The starting design was a nanobody modelled against bacterial ribosome-binding factor A, lying across the target's strands and neighbouring loops and reaching the helices beside them.

Target sequence: MFNRSEKVAEAIHELVSGLIVKGMKDPRIGFITITGVKVTDDIRQATIYYTVMGDDEARVSTARGLASATGFLRREIGKQLRLKFAPELHFKYDQSIEYGNRIDQLLKEIETEKGSDD

Starting nanobody: EVQLVESGGGLVQPGGSLTLSCAASGFTVSSYLMAWYRQAPGKKRELVAGIYSDGTTKYMDSVKGRFTISRDNAKNSVYLQMNSLRAEDTAVYYCATVLITRPGGYLHDPFYLWGQGTLVTVSS

This is the structural model for those sequences.
Amino acid sequence: MFNRSEKVAEAIHELVSGLIVKGMKDPRIGFITITGVKVTDDIRQATIYYTVMGDDEARVSTARGLASATGFLRREIGKQLRLKFAPELHFKYDQSIEYGNRIDQLLKEIETEKGSDD
Amino acid sequence: EVQLVESGGGLVQPGGSLTLSCAASGFTVSSYLMAWYRQAPGKKRELVAGIYSDGTTKYMDSVKGRFTISRDNAKNSVYLQMNSLRAEDTAVYYCATVLITRPGGYLHDPFYLWGQGTLVTVSS
Repeated sequence: MFNRSEKVAEAIHELVSGLIVKGMKDPRIGFITITGVKVTDDIRQATIYYTVMGDDEARVSTARGLASATGFLRREIGKQLRLKFAPELHFKYDQSIEYGNRIDQLLKEIETEKGSDD
Repeated sequence: EVQLVESGGGLVQPGGSLTLSCAASGFTVSSYLMAWYRQAPGKKRELVAGIYSDGTTKYMDSVKGRFTISRDNAKNSVYLQMNSLRAEDTAVYYCATVLITRPGGYLHDPFYLWGQGTLVTVSS
């Protein structure tokens, strides 16, 4: 059986992705992708992982825009998911985008090296 | 296998227009944020424009009003219409997205997918 916190995490992922794109016109929020959501077992805290396309300035600007939007997003989550307590939201840049890109680079280099005679 | 293939680049005079195409395979472009980047010689790759799954678009300031990103879901393709081209728009243009390899709620391994690029030269 899927536990409740995992079901809530999936619902938050879908809702926040839509709200950030459609429901918000904050110019500080850059080209964002929500990559995952983790919710505590008591449904009191949600960590929302994201990436931002662009440079470091886009990342910093996006973090500021998300901080300003947290109250709105928390309210919409509680309302649309019918939660007794809307979870506290924590936006965290997904560091694995940098790690995942490195793994992809290493795999491509290994594939190229495998194609070389030795 | 996922792939992006850009086309439509070429030589154009200042003030001219070009349309770039990005054909995707192995995934559905309408499910992801799709973006155009560019890289001029000796410069870092920079984000130009993006289109979200719901059709919402965003642009870097220097191209607003001159460039238009669009999408054709039936052809699984993304386009960049470039008008009023300037010498400083000369670059290799890349189509890109962020894909998520392990969907499942709260832990994902995202990665960038890039095309090979198409060269745009704006010169007299």

Numbering runs sequentially along each chain, without an antibody scheme. Binder L33 and A35 in CDR1, with framework Y37 and L47, covered a hydrophobic patch formed by target F31 and M53. In CDR2, Y52 and K58 hydrogen-bonded to the target backbone between I29 and I32. CDR3 lay along target T35 to K38, while its V98, P110 and Y112 gathered around target I97.

All structures here, and all verdicts on whether a mutation strengthened, weakened or maintained binding, came from computation rather than measurement. Each variant was compared with the best design so far, called the parent sequence.

## Variant 1

D to P at position 54, P to A at position 110 and Y to E at position 112 were together predicted to bind worse. The old residues had touched target K22, T35, D94 and I97, and the variant had no reliable pose. Placing a charge beside hydrophobic I97 may have hurt, but the mutations were not separated.

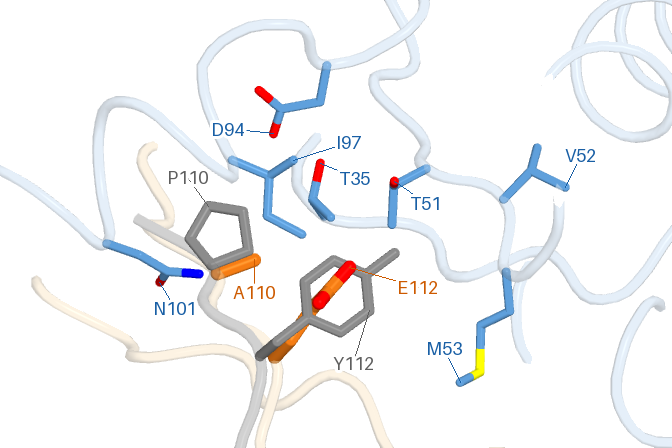
P to A at position 110 and Y to E at position 112 near target T35 and I97, with old side chains gray, new ones orange and target residues blue. Dashes in these pictures mark polar contacts in a single prediction; the text goes by what most predictions agree on, which may be fewer bonds.

## Variant 2

L to Y at position 33 was strongly disfavored by the calculation. The leucine had rested against target F31 and M53, whereas with tyrosine the binder could not be placed with confidence. The site probably lacked room for the ring.

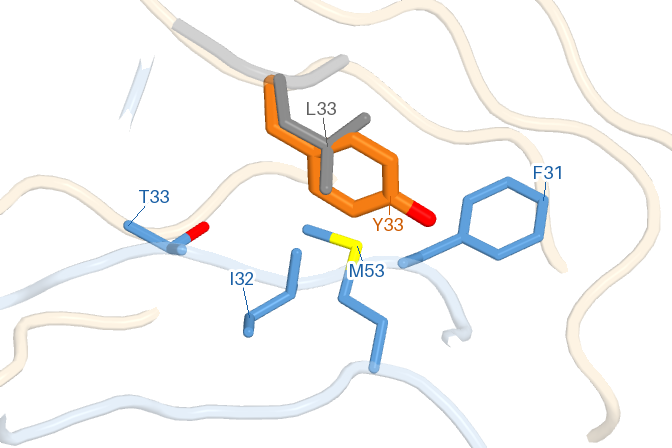
L to Y at position 33, overlaid on the parent's pose near target F31 and M53.

## Variant 3

With D to N at position 54 and Y to R at position 106, predicted affinity was about unchanged, and the parent sequence was kept. Binder Y106 had touched target E6 and K38 and shared a backbone hydrogen bond with V37, but arginine found no lasting partner. The pose shifted: binder position 54 moved from target K22 to V21, and binder H108 traded its hydrogen bond to target T35 for contact with Y49.

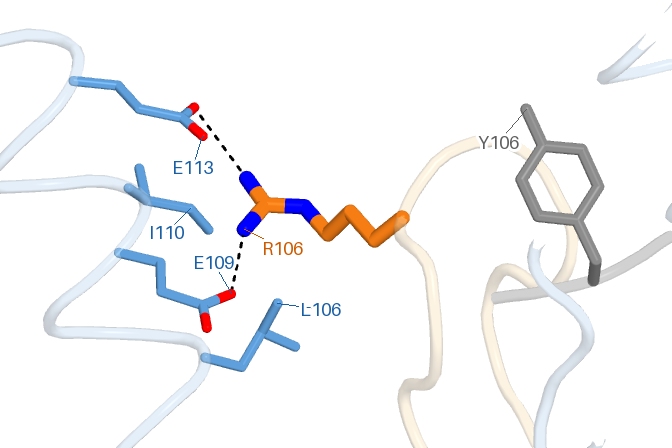
Y to R at position 106, with the old binder overlaid on the new pose, near target L106, E109, I110 and E113.

## Variant 4

Y to F at position 106, P to V at position 110 and Y to E at position 112 gave a design inferior by the score. All three sites had held CDR3 against the target, around K38, T35 and I97, and no dependable pose emerged. The glutamate shared with variant 1 was a suspect, though an unproven one.

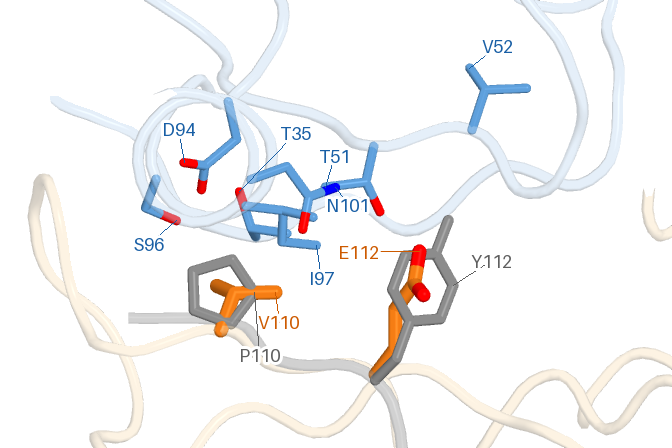
P to V at position 110 and Y to E at position 112 near target T35 and I97.

## Variant 5

Predicted affinity was much lower with D to G at position 54, K to I at position 58 and V to K at position 98. The parent residues had contacted target K22, I29, F31 and I97, while the variant's placement was uncertain. Burying a lysine where valine had met I97 could be costly, although either CDR2 mutation might have contributed.

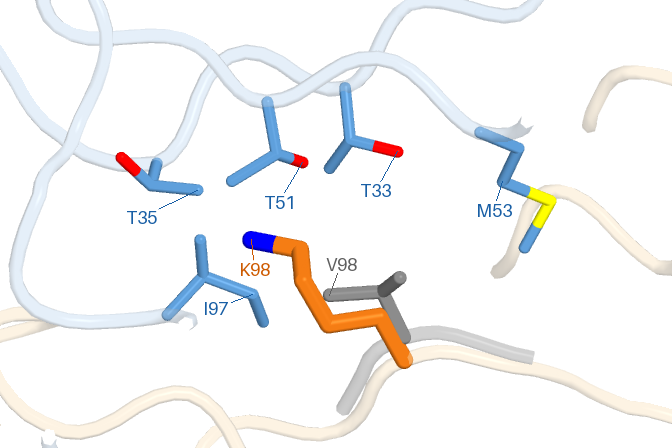
V to K at position 98, overlaid on the parent's pose near target T51, M53 and I97.

## Variant 6

V to L at position 98, alone, was predicted to bind worse. Valine had touched target I97, and leucine yielded no trustworthy pose. Since both are hydrophobic, the position may have needed valine's compact shape, which would also fit the lysine result.

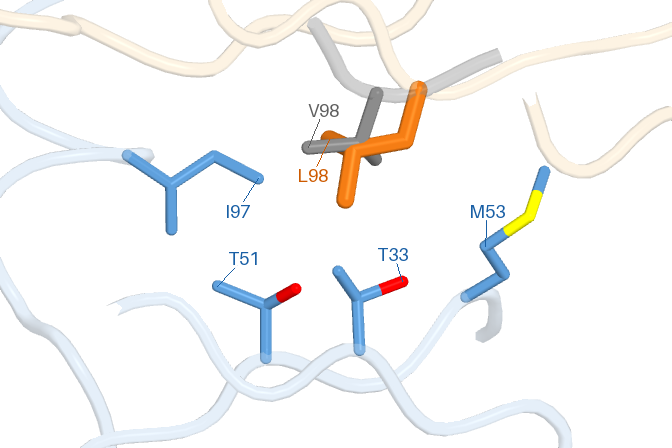
V to L at position 98 near target T33, T51, M53 and I97.

## Variant 7

L to N at position 33, L to P at position 107 and Y to M at position 112 were strongly favored by the calculation, and this became the parent sequence. Binder N33 gave up target M53 but kept F31, adding hydrogen bonds to T33 and the I32 backbone. A small amide plausibly suited these polar groups, which leucine could not satisfy.

Binder position 112 moved from target I97 to M53 and N101, while position 107 had no consistent contact before or after. Binder H108 lost its hydrogen bond to target T35. No single mutation could be credited with the gain.

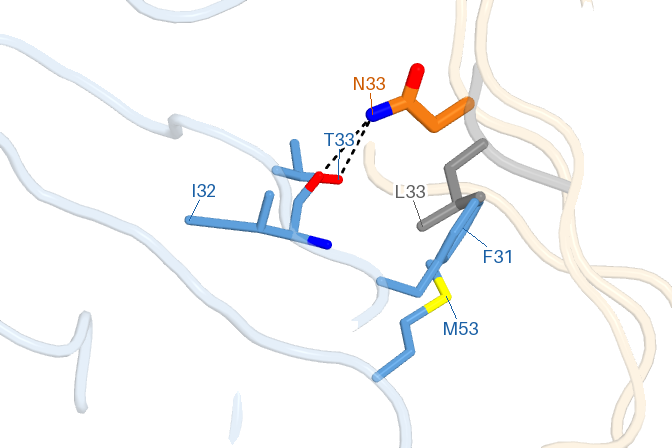
L to N at position 33 near target F31, I32, T33 and M53.

## Variant 8

A to Y at position 35 was inferior by the score. Alanine had touched only target M53, and tyrosine added F31 and a hydrogen bond to T33. Despite further gains nearby, binder N33 and Y52 lost target F31, and binder Y37 lost M53. The ring apparently made its contacts at its neighbours' expense.

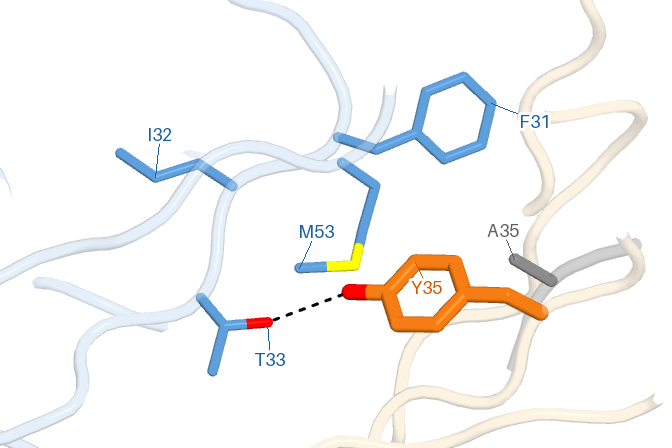
A to Y at position 35 near target F31, T33 and M53.

## Variant 9

The calculation disfavored A to Y at position 35 combined with Y to N at position 52 and D to S at position 54. Binder Y52 had lain against target V21, F31 and I32 and hydrogen-bonded to the G30 and I32 backbone; asparagine retained only F31. Serine merely grazed target V21, giving up the salt bridge to K22 that aspartate made in this parent. Binder Y35 again reached target F31 and seemed to crowd binder N33 and Y37.

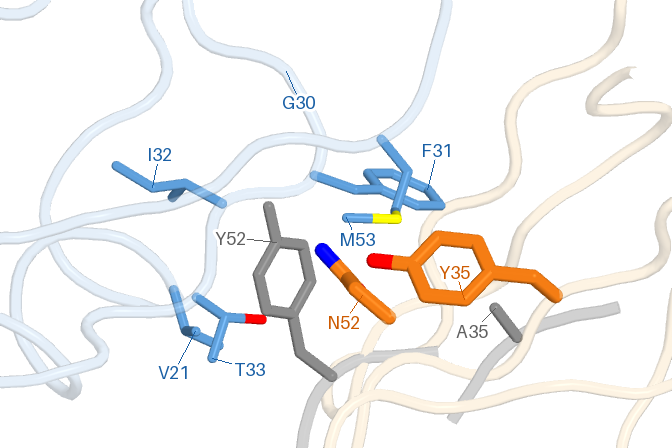
Y to N at position 52 and A to Y at position 35 near target V21, F31 and M53.

## Variant 10

P to V at position 110 was predicted to bind better and was carried forward. Valine touched target T35 and I97 just as proline had, but binder H108 gained a backbone hydrogen bond to target S96. Removing proline's ring may have let CDR3 settle while keeping its hydrophobic contact. Variant 4 had included this mutation too, so its companions or the earlier parent probably explained that result.

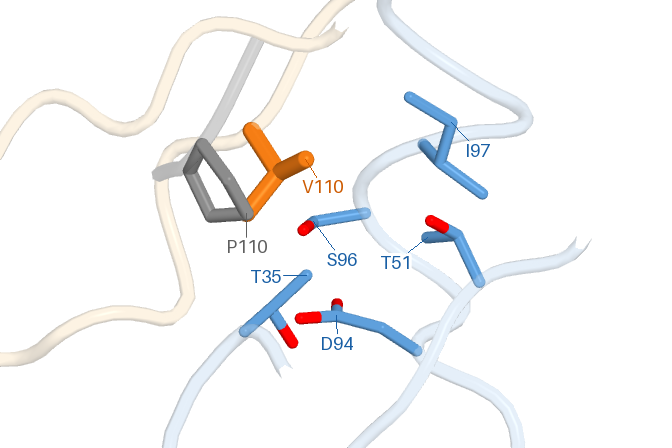
P to V at position 110 near target T35, S96 and I97.

## Variant 11

Predicted affinity was lower after Y to T at position 52, K to F at position 58 and F to Y at position 111. Threonine kept only target F31. Phenylalanine at 58 still met target G30 and F31 but could not replace lysine's hydrogen bond to I29, so both CDR2 sites lost their bonds to the target backbone, a plausible cost. Binder position 111 left target G100 and only brushed I97.

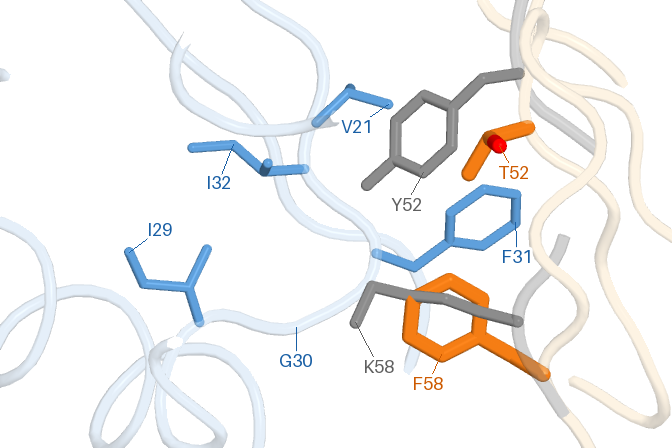
Y to T at position 52 and K to F at position 58 near target V21 and I29 to I32.

## Variant 12

G to R at position 50 was far inferior by the score. Glycine had made only glancing contact with target F31, and the arginine variant had no convincing pose. A long, charged side chain probably could not fit beside that ring.

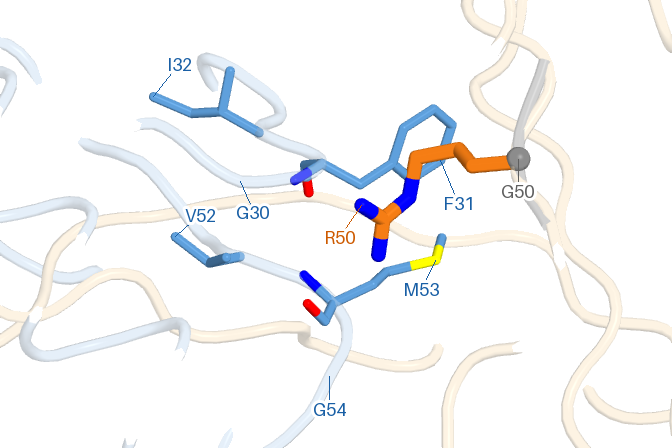
G to R at position 50, overlaid on the parent's pose near target F31 and M53.

## Variant 13

N to R at position 33, Y to I at position 52 and H to L at position 108 were predicted to bind much worse. Each old residue had made hydrogen bonds, collectively reaching target G30, I32, T33 and S96. Without a reliable new pose, crowding at 33 and loss of the tyrosine at 52 remained only possible explanations.

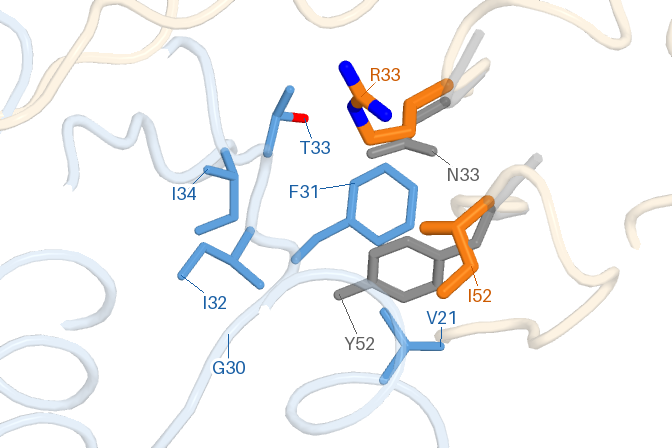
N to R at position 33 and Y to I at position 52, overlaid on the parent's pose near target G30 to T33.

## Variant 14

K to Y at position 58 with Y to F at position 106 was superior by the score and became the parent sequence. Binder Y58 stayed against target G30 and F31 without the hydrogen bond to I29. Binder Y106 had by now touched only target K38, whereas phenylalanine also reached G36, V37 and Y49. Elsewhere, binder V98 met target M53, and binder V110 gained a backbone hydrogen bond to target S96. Broader aromatic packing may have helped, though neither mutation was tested alone.

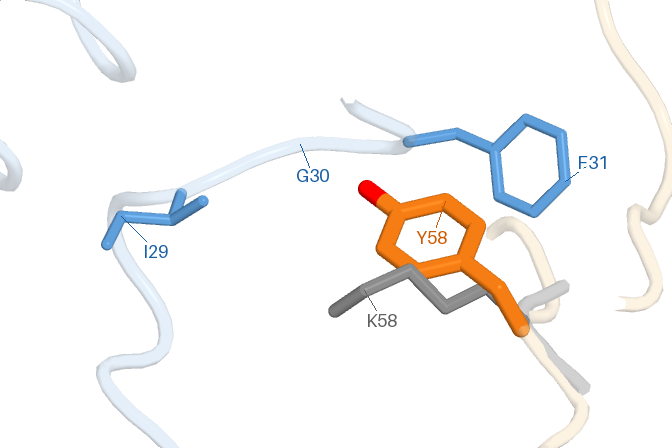
K to Y at position 58 near target I29, G30 and F31.

## Variant 15

The calculation strongly disfavored Y to N at position 52 with Y to R at position 58. Arginine restored the hydrogen bond to the target I29 backbone but lost G30, and asparagine again kept only F31. The recovered bond apparently could not make up for removing both rings and the hydrogen bonds of binder Y52.

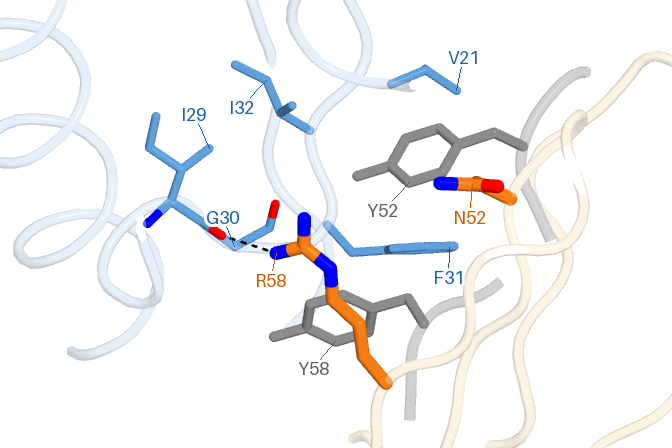
Y to N at position 52 and Y to R at position 58 near target V21 and I29 to I32.

## The final design

Variant 14 was the best overall, with a confidently modelled interface and much higher predicted affinity than the start. It carried N33, P107 and M112 from variant 7 and V110 from variant 10, plus Y58 and F106.

Final nanobody: EVQLVESGGGLVQPGGSLTLSCAASGFTVSSYNMAWYRQAPGKKRELVAGIYSDGTTYYMDSVKGRFTISRDNAKNSVYLQMNSLRAEDTAVYYCATVLITRPGGFPHDVFMLWGQGTLVTVSS

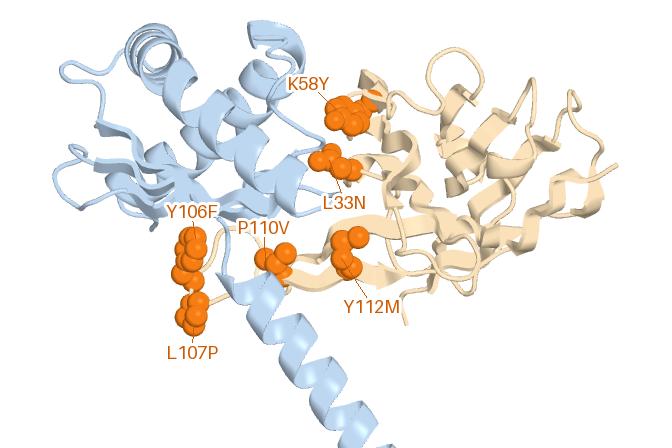
The final complex, with the target pale blue, the binder pale orange and side chains that differ from the start as orange spheres.

The predictions favored a binder that covered target F31 and M53 while hydrogen-bonding to the nearby backbone. That meant a small polar residue at binder position 33 and tyrosines at 52 and 58, with Y37, L47 and M112 around target M53. Every variant replacing Y52 was disfavored, although each carried other mutations.

In CDR3, they favored compact valines at 98 and 110, facing target M53 and the T35 and I97 pair respectively, and phenylalanine at 106 against target G36 to K38 and Y49.

They argued against bulky side chains at binder positions 33, 35, 50 and 98, even where bulk added contacts. Less firmly, because these came only in combinations, they also argued against lysine at 98 and glutamate at 112.